Biochemist: A tyrosine sits beside a proline in a loop of our target, a bacterial DUF1059 domain-containing protein.

The target sequence is: MTRKYIDCREYPSEMNCSVALSADSDEELLEAAVQHATTVHKHSDSPELRSQLKSLFHNGTPPAEAPRRG

The starting antibody Fv is: VH: QVQLVQSGAEVKKPGSSVKVSCKASGGSLSNYYISWVRQAPGQGLEWMGGIISSYGFTNYAQKFQGRVTITADESTSTAYMELSSLRSEDTAVYYCARSRLSRGGSMPLVSPAFDIWGQGTTVTVSS VL: QSALTQPASVSASPGQSITISCTGTSSDVGSDYLRSWYQQHPGKAPKLLIFDNSKRPSGVSHRFSGSKSGNTASLTISGLQAEDEADYYCSSHASGGTLVFGTGTKVTVL

Predicted complex (target, then binder):
């Protein structure tokens, strides 16, 4: 069991999305991330989207403070 | 049509820095992810990092974190890679390459397919 | 360090077919990540041959085909020609929004 997260604060978006998602399995996290990306960020569900989202996973839990961006 | 044209070869001493440029000719950087990839003599390709120029967003391979800085100037359609604290094992050909950002979303996602590459810049680090 | 392993070299005669494997060997490169393939002649920049596991960019010969099963992607070159003598690299996303290239394969046309 390896807890992972994805954090919208690490990426620019039109709405400055502050959502972070965590789960104990890659499968749960990916499905949550796909649902968020398709409904909030208006992407289409595709193998390309899923590959890109999974590549953004980090081990552990998202930091409380927003990541810095230049 | 679009070409990535890189700055010329450099010879550097250990401990110094190098800054390589990559200019998009016949287009702009604004809809693309620009990566830097190096290749030491007789060795394979090694991804260093990249930038989404329109957002100023960068990410780096862990190996180079803290030594590499990637920037872009949209007014000149030029990306830059600066590598500091040079050592002899940094001797390599340095390439820039582009991939597309995904469209239709409110958050850009990077395609991993690099369809256009610069000609390469040889950096030699010698004592 | 590459998490994608390729054979170091492959040789075949003109007209034969060869297949180059690219296998993810660490937790950082998952089985569901898409693969790309590049050709590199000596002294030249790499050229994209295959993206999204099996798609060819316009201008790339139908002699190049890609496939993927589990952690292993394959590039097949059919009807091998002298100009196919080059180095070949696969690539993938890796964890943390990063990218990785395979170890590279030198193809020799006999």
């Amino acid at each position: 069991m390896t807890r992972k997260y994805i954090d919208c604060r690490e990426y620019p978006s039109e709405m400055n999305c502050s959502v972070a998602l965590s789960a104990d399995s890659d499968e749960e996290l990916l499905e949550a991330a796909v649902q968020h990306a398709t409904t909030v960020h208006k992407h289409s569900d595709s193998p390309e989207l899923r590959s890109q989202l999974k590549s953004l996973f980090h081990n552990g839990t998202p930091p409380a403070e927003a990541p810095r961006r230049g | 049509q679009v070409q990535l044209v890189q700055s010329g070869a450099e010879v550097k001493k250990p401990g110094s820095s190098v800054k390589v440029s990559c200019k998009a000719s016949g287009g702009s950087l604004s809809n693309y992810y620009i990566s830097w990839v190096r290749q030491a003599p007789g060795q394979g390709l090694e991804w260093m990092g990249g930038i989404i120029s329109s957002y100023g967003f960068t990410n780096y391979a862990q190996k180079f974190q803290g030594r590499v800085t990637i920037t872009a100037d949209e007014s000149t359609s030029t990306a830059y890679m600066e590598l500091s604290s040079l050592r002899s094992e940094d001797t390599a050909v340095y390439y820039c390459a582009r991939s597309r950002l995904s469209r239709g979303g409110s958050m850009p996602l990077v395609s991993p397919a690099f369809d256009i590459w610069g000609q390469g810049t040889t950096v030699t680090v010698s004592s | 360090q590459s998490a994608l392993t390729q054979p170091a070299s492959v040789s075949a005669s003109p007209g034969q077919s060869i297949t180059i494997s690219c296998t993810g060997t660490s937790s950082d490169v998952g089985s569901d990540y898409l693969r790309s393939w590049y050709q590199q002649h000596p002294g030249k920049a790499p050229k994209l041959l295959i993206f999204d596991n099996s798609k060819r960019p316009s201008g790339v010969s139908h002699r190049f085909s890609g496939s993927k099963s589990g952690n292993t992607a394959s590039l097949t070159i059919s009807g091998l020609q002298a100009e196919d003598e080059a180095d070949y690299y696969c690539s993938s996303h890796a964890s943390g929004g990063t990218l990785v290239f395979g170890t590279g394969t030198k193809v020799t046309v006999l």

Structural biologist: Everything we say about structures and binding comes from computation, not measurement. Numbering is sequential along each chain. Antibody residues carry VH or VL, and unprefixed residues are the target's.

Biochemist: How do VH L109I and VL D32E, Y33F and A94G affect the bound state?

Structural biologist: The original residues have no reliable placement on the target. The swaps are predicted to stabilise the complex, so this mutant becomes our baseline. VH I109 rests against H43, L49 and Q52. VL E32 contacts L30 and R50 and forms a salt bridge with K54, VL F33 lies against K54 and S55, and VL G94 grazes S55. Better packing and glutamate's longer reach may both contribute.

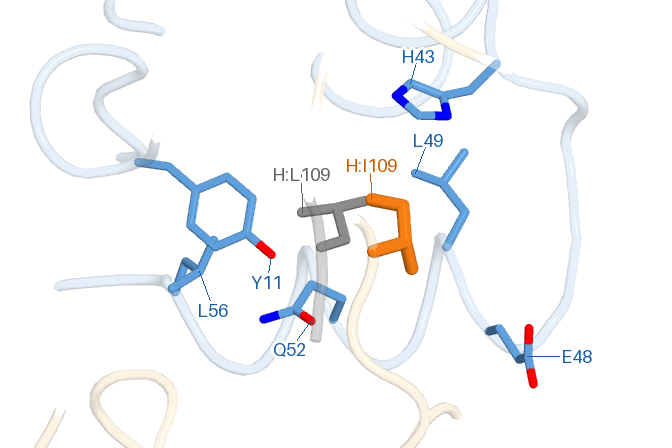
VH L109I near H43, L49 and Q52, with the old side chain gray, the new one orange and target residues blue. Each close-up shows one of several predicted models, with close polar atoms joined by dashes; a bond that most other predictions lack is treated as absent in the text.

Biochemist: How does a mutant with VH F57V, G105D and P108M plus VL F33Y compare?

Structural biologist: VH F57 touches P12, VH P108 meets Y11 and P12, VH G105 has a backbone hydrogen bond to H43, and VL F33 contacts K54 and S55. Predicted binding is far weaker, with no dependable pose. Replacing glycine and proline may distort CDR-H3, though the other swaps could matter too.

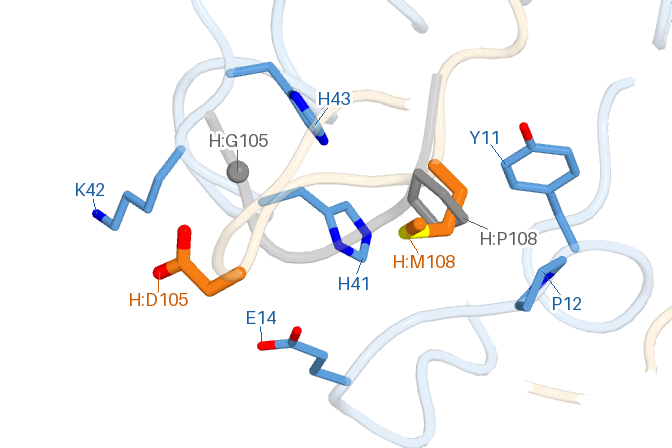
VH G105D and P108M overlaid on the baseline pose, near Y11, P12 and H43.

Biochemist: Do VH S111G and VL G96P make a stronger binder or a weaker one?

Structural biologist: VH S111 skims E48, and VL G96 hydrogen-bonds to S55, backbone to backbone. The prediction is a much weaker binder with no settled placement. Proline lacks an amide hydrogen and restricts the backbone, which could disrupt that pairing.

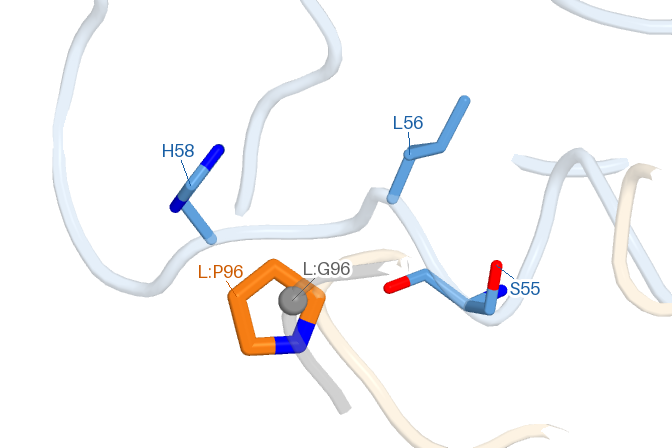
VL G96P overlaid on the baseline pose, beside S55, L56 and H58.

Biochemist: Are VH S102G and VL G97L likely to hurt?

Structural biologist: VH S102 has no persistent contact, while VL G97 also bonds to the S55 backbone. Yes, they probably hurt badly, and no clear pose emerges. Leucine may crowd the CDR-L3 turn, while glycine may loosen CDR-H3.

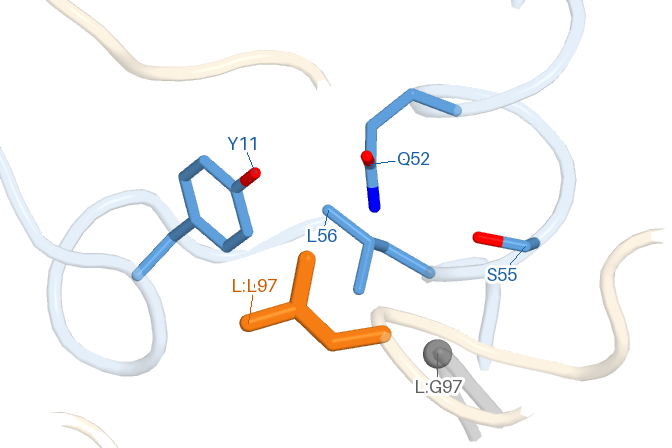
VL G97L overlaid on the baseline pose, near Q52, S55 and L56.

Biochemist: What do VH N59T, R103N and M107Q with VL G94S do to the complex?

Structural biologist: VH M107 nestles against Y11, S13 and H43. VH R103 only brushes E14, VL G94 grazes S55, and VH N59 has no regular partner. The modelled complex is greatly destabilised and its geometry uncertain. A polar amide may be a poor substitute for methionine between aromatic rings.

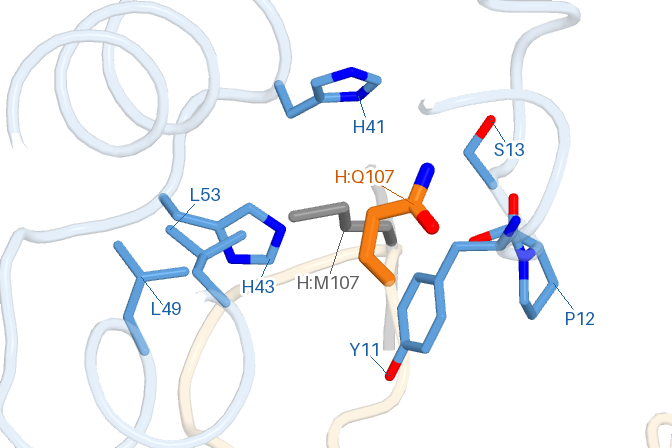
VH M107Q overlaid on the baseline pose, among Y11, S13 and H43.

Biochemist: Describe binding with VH N59G, R103W and G104A plus VL D52E.

Structural biologist: VH N59 and R103 contribute little contact, VH G104 skims K42 and H43, and VL D52 sits near the similarly negative E48. Expected binding is weaker than the baseline's, without a reliable pose. Glutamate keeps that like charge, and added bulk may disturb CDR-H3.

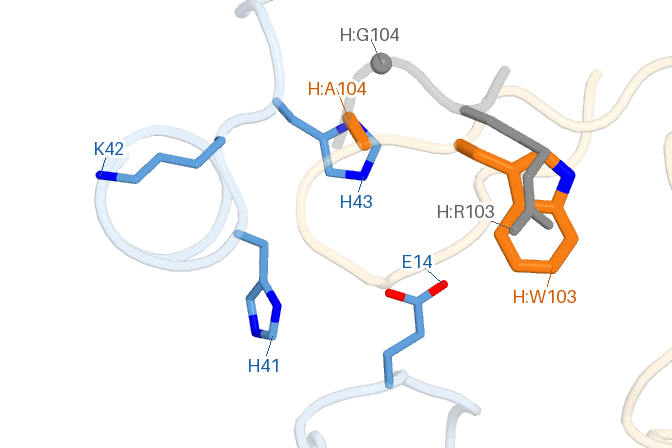
VH G104A and R103W with E14, K42 and H43.

Biochemist: Stronger or weaker with VH A113E and VL D52N?

Structural biologist: VH A113 has no lasting contact, and VL D52 faces E48. Stronger, by prediction, and both swaps join the baseline. VL N52 hydrogen-bonds to E48, while VH E113 finds no partner. Exchanging repulsion for a hydrogen bond is a plausible reason, although that swap isn't tested alone.

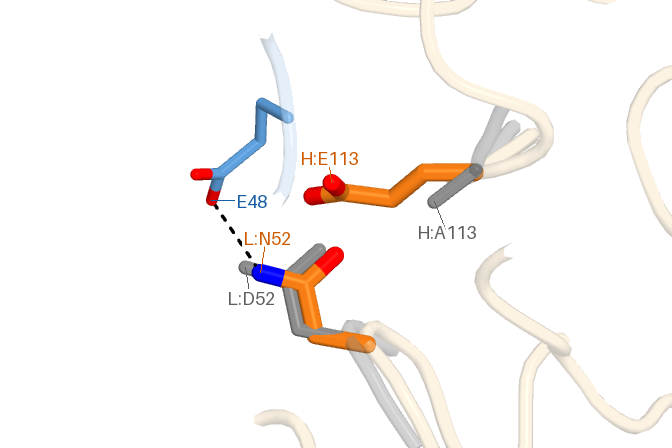
VL D52N and VH A113E, shown with E48.

Biochemist: Would VH Y33E, G56D and R103K with VL H93W harm the interaction?

Structural biologist: Only VL H93 steadily engages the target, touching S51, Q52 and S55 and hydrogen-bonding to S51. No, they are predicted to help, and all are carried forward. VL W93 keeps those contacts, perhaps covering the helix better with its larger ring. Elsewhere, VH S106 gains M15 and VH I109 loses Q52, so the cause is hard to assign.

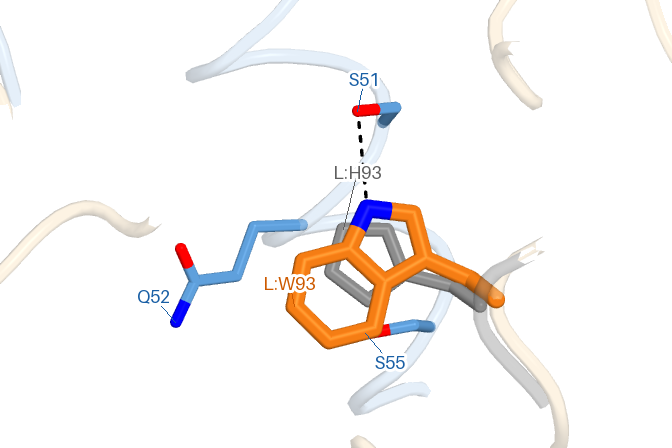
VL H93W beside S51, Q52 and S55.

Biochemist: How does the bound state respond to VL R35Y and L99F?

Structural biologist: Neither old residue touches the target consistently. The computed bound state is stabilised, making this the baseline. The new residues make no steady contact either, and VL G97 loses its bond to S55, so the contacts don't explain the gain.

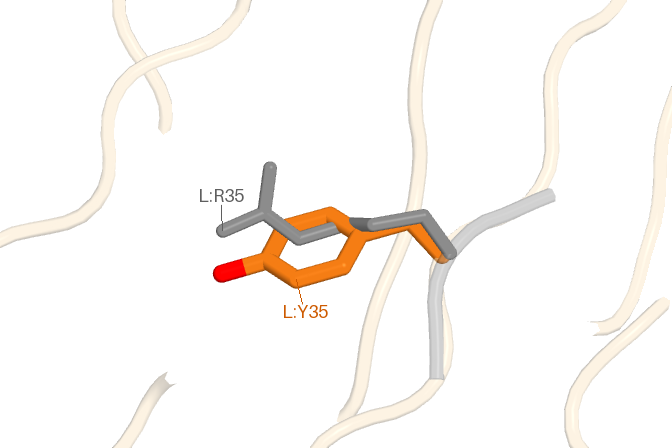
VL R35Y, with no target residue close enough to draw.

Biochemist: How does the mutant with VH P108F and VL G97A bind?

Structural biologist: VH P108 lies against Y11 and P12, with backbone hydrogen bonds to Y11 and Q52. VL G97 now just brushes S55 and L56. The mutant is predicted to bind more weakly. VL A97 gains a backbone bond to S55, but VH F108 loses both of proline's while keeping its packing. VH S106 also leaves E14, and VH M107 leaves S13, suggesting that proline shapes the loop.

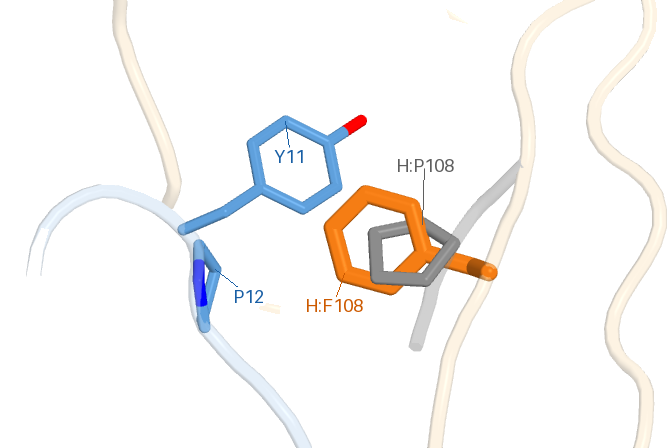
VH P108F beside Y11 and P12.

Biochemist: Is the binder stronger or weaker with VL S31N and L34I?

Structural biologist: VL S31 grazes K54, and VL L34 contacts P47, E48 and S51. Neither: predicted binding is about equal, and the baseline stays. VL N31 has no stable contact, VL I34 keeps P47 and E48, and VL N52 loses its bond to E48. Those losses appear tolerable here.

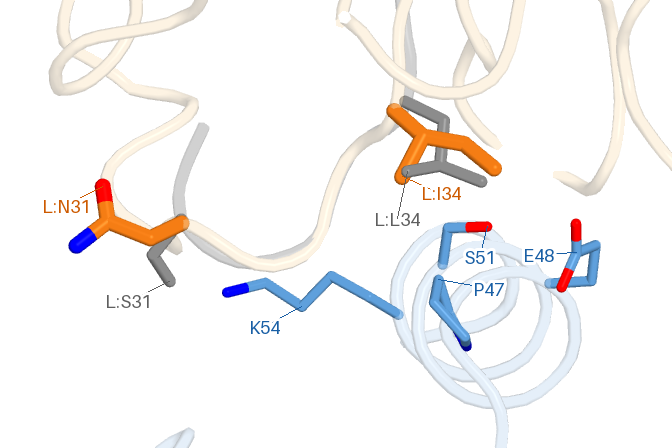
VL L34I and S31N with P47, E48, S51 and K54.

Biochemist: Is harm likely from VH Y55T, F57Y, S106G and I109L?

Structural biologist: VH Y55 touches P12, and VH F57 both Y11 and P12. VH S106 contacts M15 and hydrogen-bonds to E14 and H41, while VH I109 meets H43, E48 and L49. Yes, severe harm is predicted, with no trustworthy pose. Losing an aromatic ring and serine's hydroxyl may undermine several contacts together.

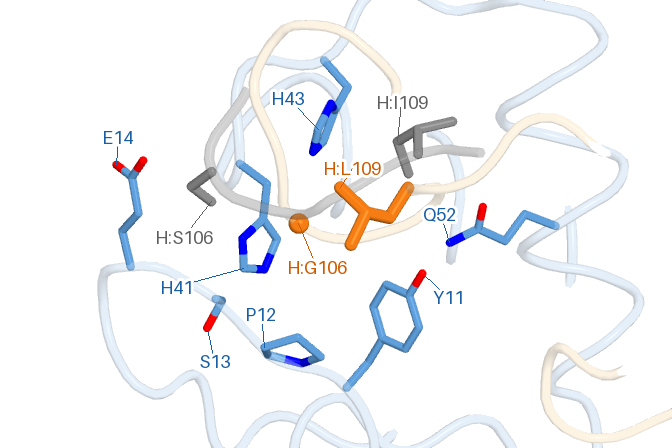
VH S106G and I109L overlaid on the baseline pose, near E14, H41 and H43.

Biochemist: What is the impact of pairing VH I109L with VL L34F?

Structural biologist: VH I109 sits against H43, E48 and L49, and VL L34 against P47, E48 and S51. The modelled complex is strongly destabilised. VH L109 loses E48, as does VL N52, although VL F34 keeps its partners and VL E32 and G97 gain backbone bonds to S51 and S55 respectively. Both swaps stay hydrophobic, so shape around E48 probably matters.

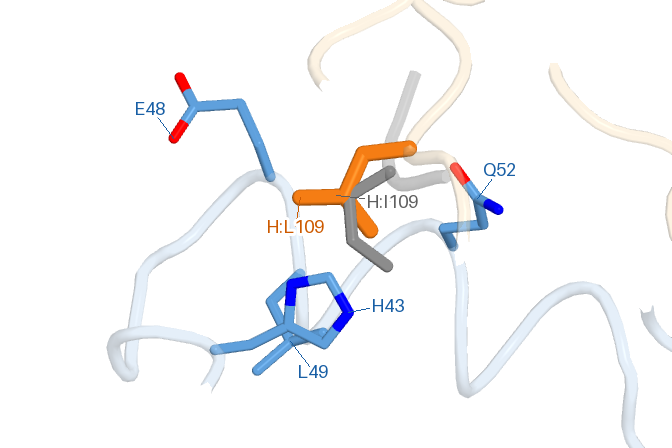
VH I109L among H43, E48, L49 and Q52.

Biochemist: How do VH I109T and VL G94E compare with the baseline?

Structural biologist: VH I109 has those same partners, and VL G94 skims S55. Computed binding is far weaker. VH T109 loses H43 and VH S106 loses E14, though VL G97 regains its S55 bond. VL E94 still hardly reaches S55. Threonine branches like isoleucine but may be too small and polar, and the glutamate could also strain CDR-L3.

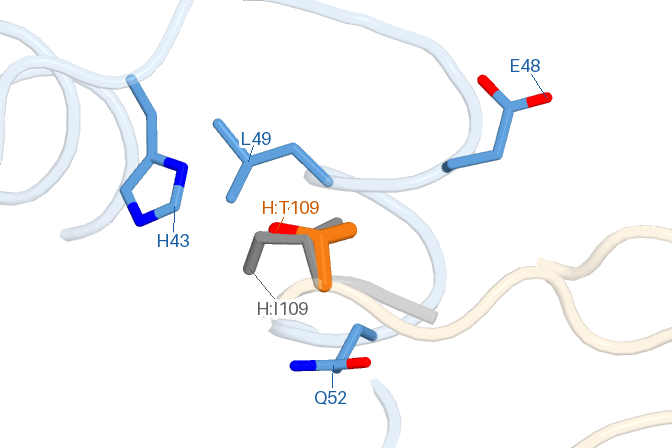
VH I109T with H43, E48, L49 and Q52.

Biochemist: Which describes VH F57G with VL N52P, stronger or weaker?

Structural biologist: VH F57 covers Y11 and P12, and VL N52 bonds to E48. Much weaker, in the prediction. VH G57 merely grazes R69, and VL P52 has no steady partner. VH Y55 picks up S13, while VH S106 loses E14. Removing both a ring and a hydrogen-bonding amide probably costs too much.

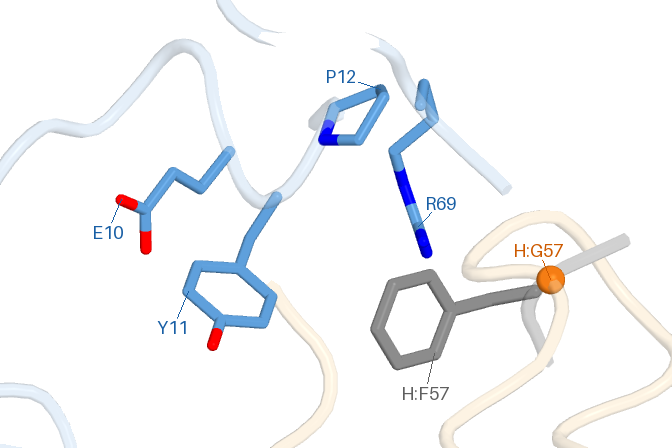
VH F57G with Y11, P12 and R69.

Biochemist: Would VH F57D, M107W and I109S with VL G94L hurt?

Structural biologist: Together, the old VH residues cover a patch including Y11, P12, H43 and L49, while VL G94 brushes S55. Yes, the expected damage is large, and the pose is unresolved. Aspartate and serine remove hydrophobic surface, and tryptophan may not fit where flexible methionine does.

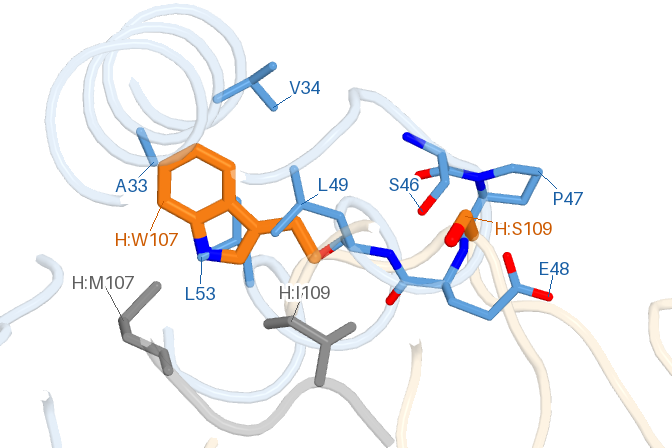
VH M107W and I109S overlaid on the baseline pose, with P47, E48, L49 and L53.

Biochemist: How would you characterise the bound state with VL L34A and G96E?

Structural biologist: VL L34 rests on P47, E48 and S51, and VL G96 pairs with the S55 backbone. It is predicted to be heavily destabilised. VL E96 keeps that pairing and adds packing and a hydrogen bond with H58, and VL G97 bonds to S55, but VL A34 only skims S51. Lost leucine packing may outweigh those gains.

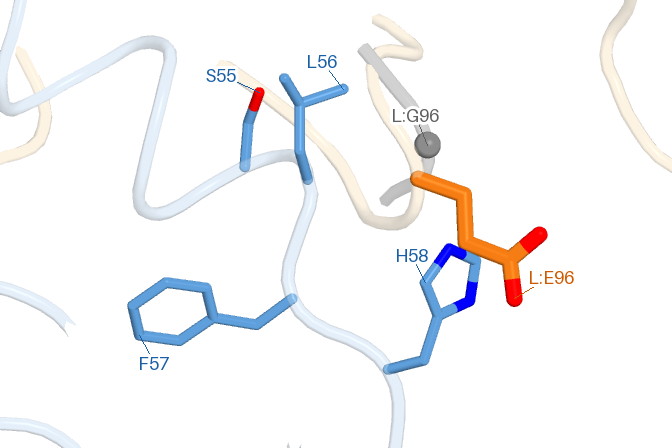
VL G96E near S55, L56 and H58.

Biochemist: Which design comes out best overall?

Structural biologist: The one combining VH Y33E, G56D, R103K, L109I and A113E with VL D32E, Y33F, R35Y, D52N, H93W, A94G and L99F. Its interface is confidently modelled, and its predicted binding is far better than the starting design's.

Its sequence is: VH: QVQLVQSGAEVKKPGSSVKVSCKASGGSLSNYEISWVRQAPGQGLEWMGGIISSYDFTNYAQKFQGRVTITADESTSTAYMELSSLRSEDTAVYYCARSRLSKGGSMPIVSPEFDIWGQGTTVTVSS VL: QSALTQPASVSASPGQSITISCTGTSSDVGSEFLYSWYQQHPGKAPKLLIFNNSKRPSGVSHRFSGSKSGNTASLTISGLQAEDEADYYCSSWGSGGTFVFGTGTKVTVL

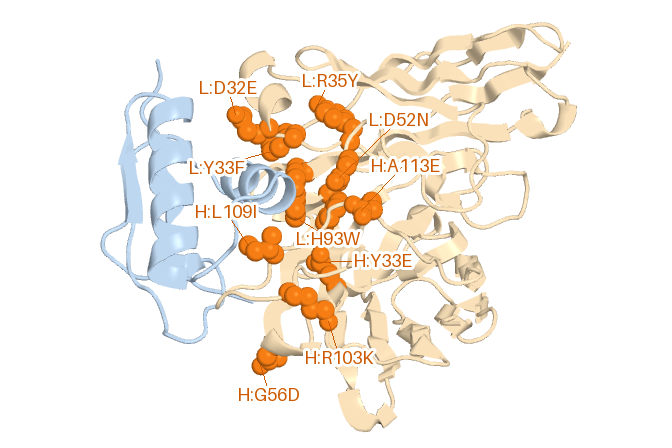
The whole final complex, with the target pale blue, the binder pale orange and side chains that differ from the start as orange spheres.

Biochemist: What does this target want from a binder?

Structural biologist: The predictions favor a closely fitted CDR-H3: serine at VH 106 bonding to E14 and H41, flexible methionine at VH 107 against Y11 and H43, proline at VH 108, and isoleucine at VH 109 against H43, E48 and L49. Aromatic rings at VH 55 and 57 cover P12.

Along the target's helix, they favor aromatics at VL 33 and 93, leucine or isoleucine at VL 34, a neutral amide at VL 52 facing E48, and glycine at VL 96 pairing with S55. They disfavor an acid facing E48, proline or bulk in the CDR-L3 glycine turn, and shrinking or adding polarity to the hydrophobic contacts. Even leucine at VH 109 appears only in designs predicted to bind worse. Because the swaps come in groups, each preference for a single position remains an inference.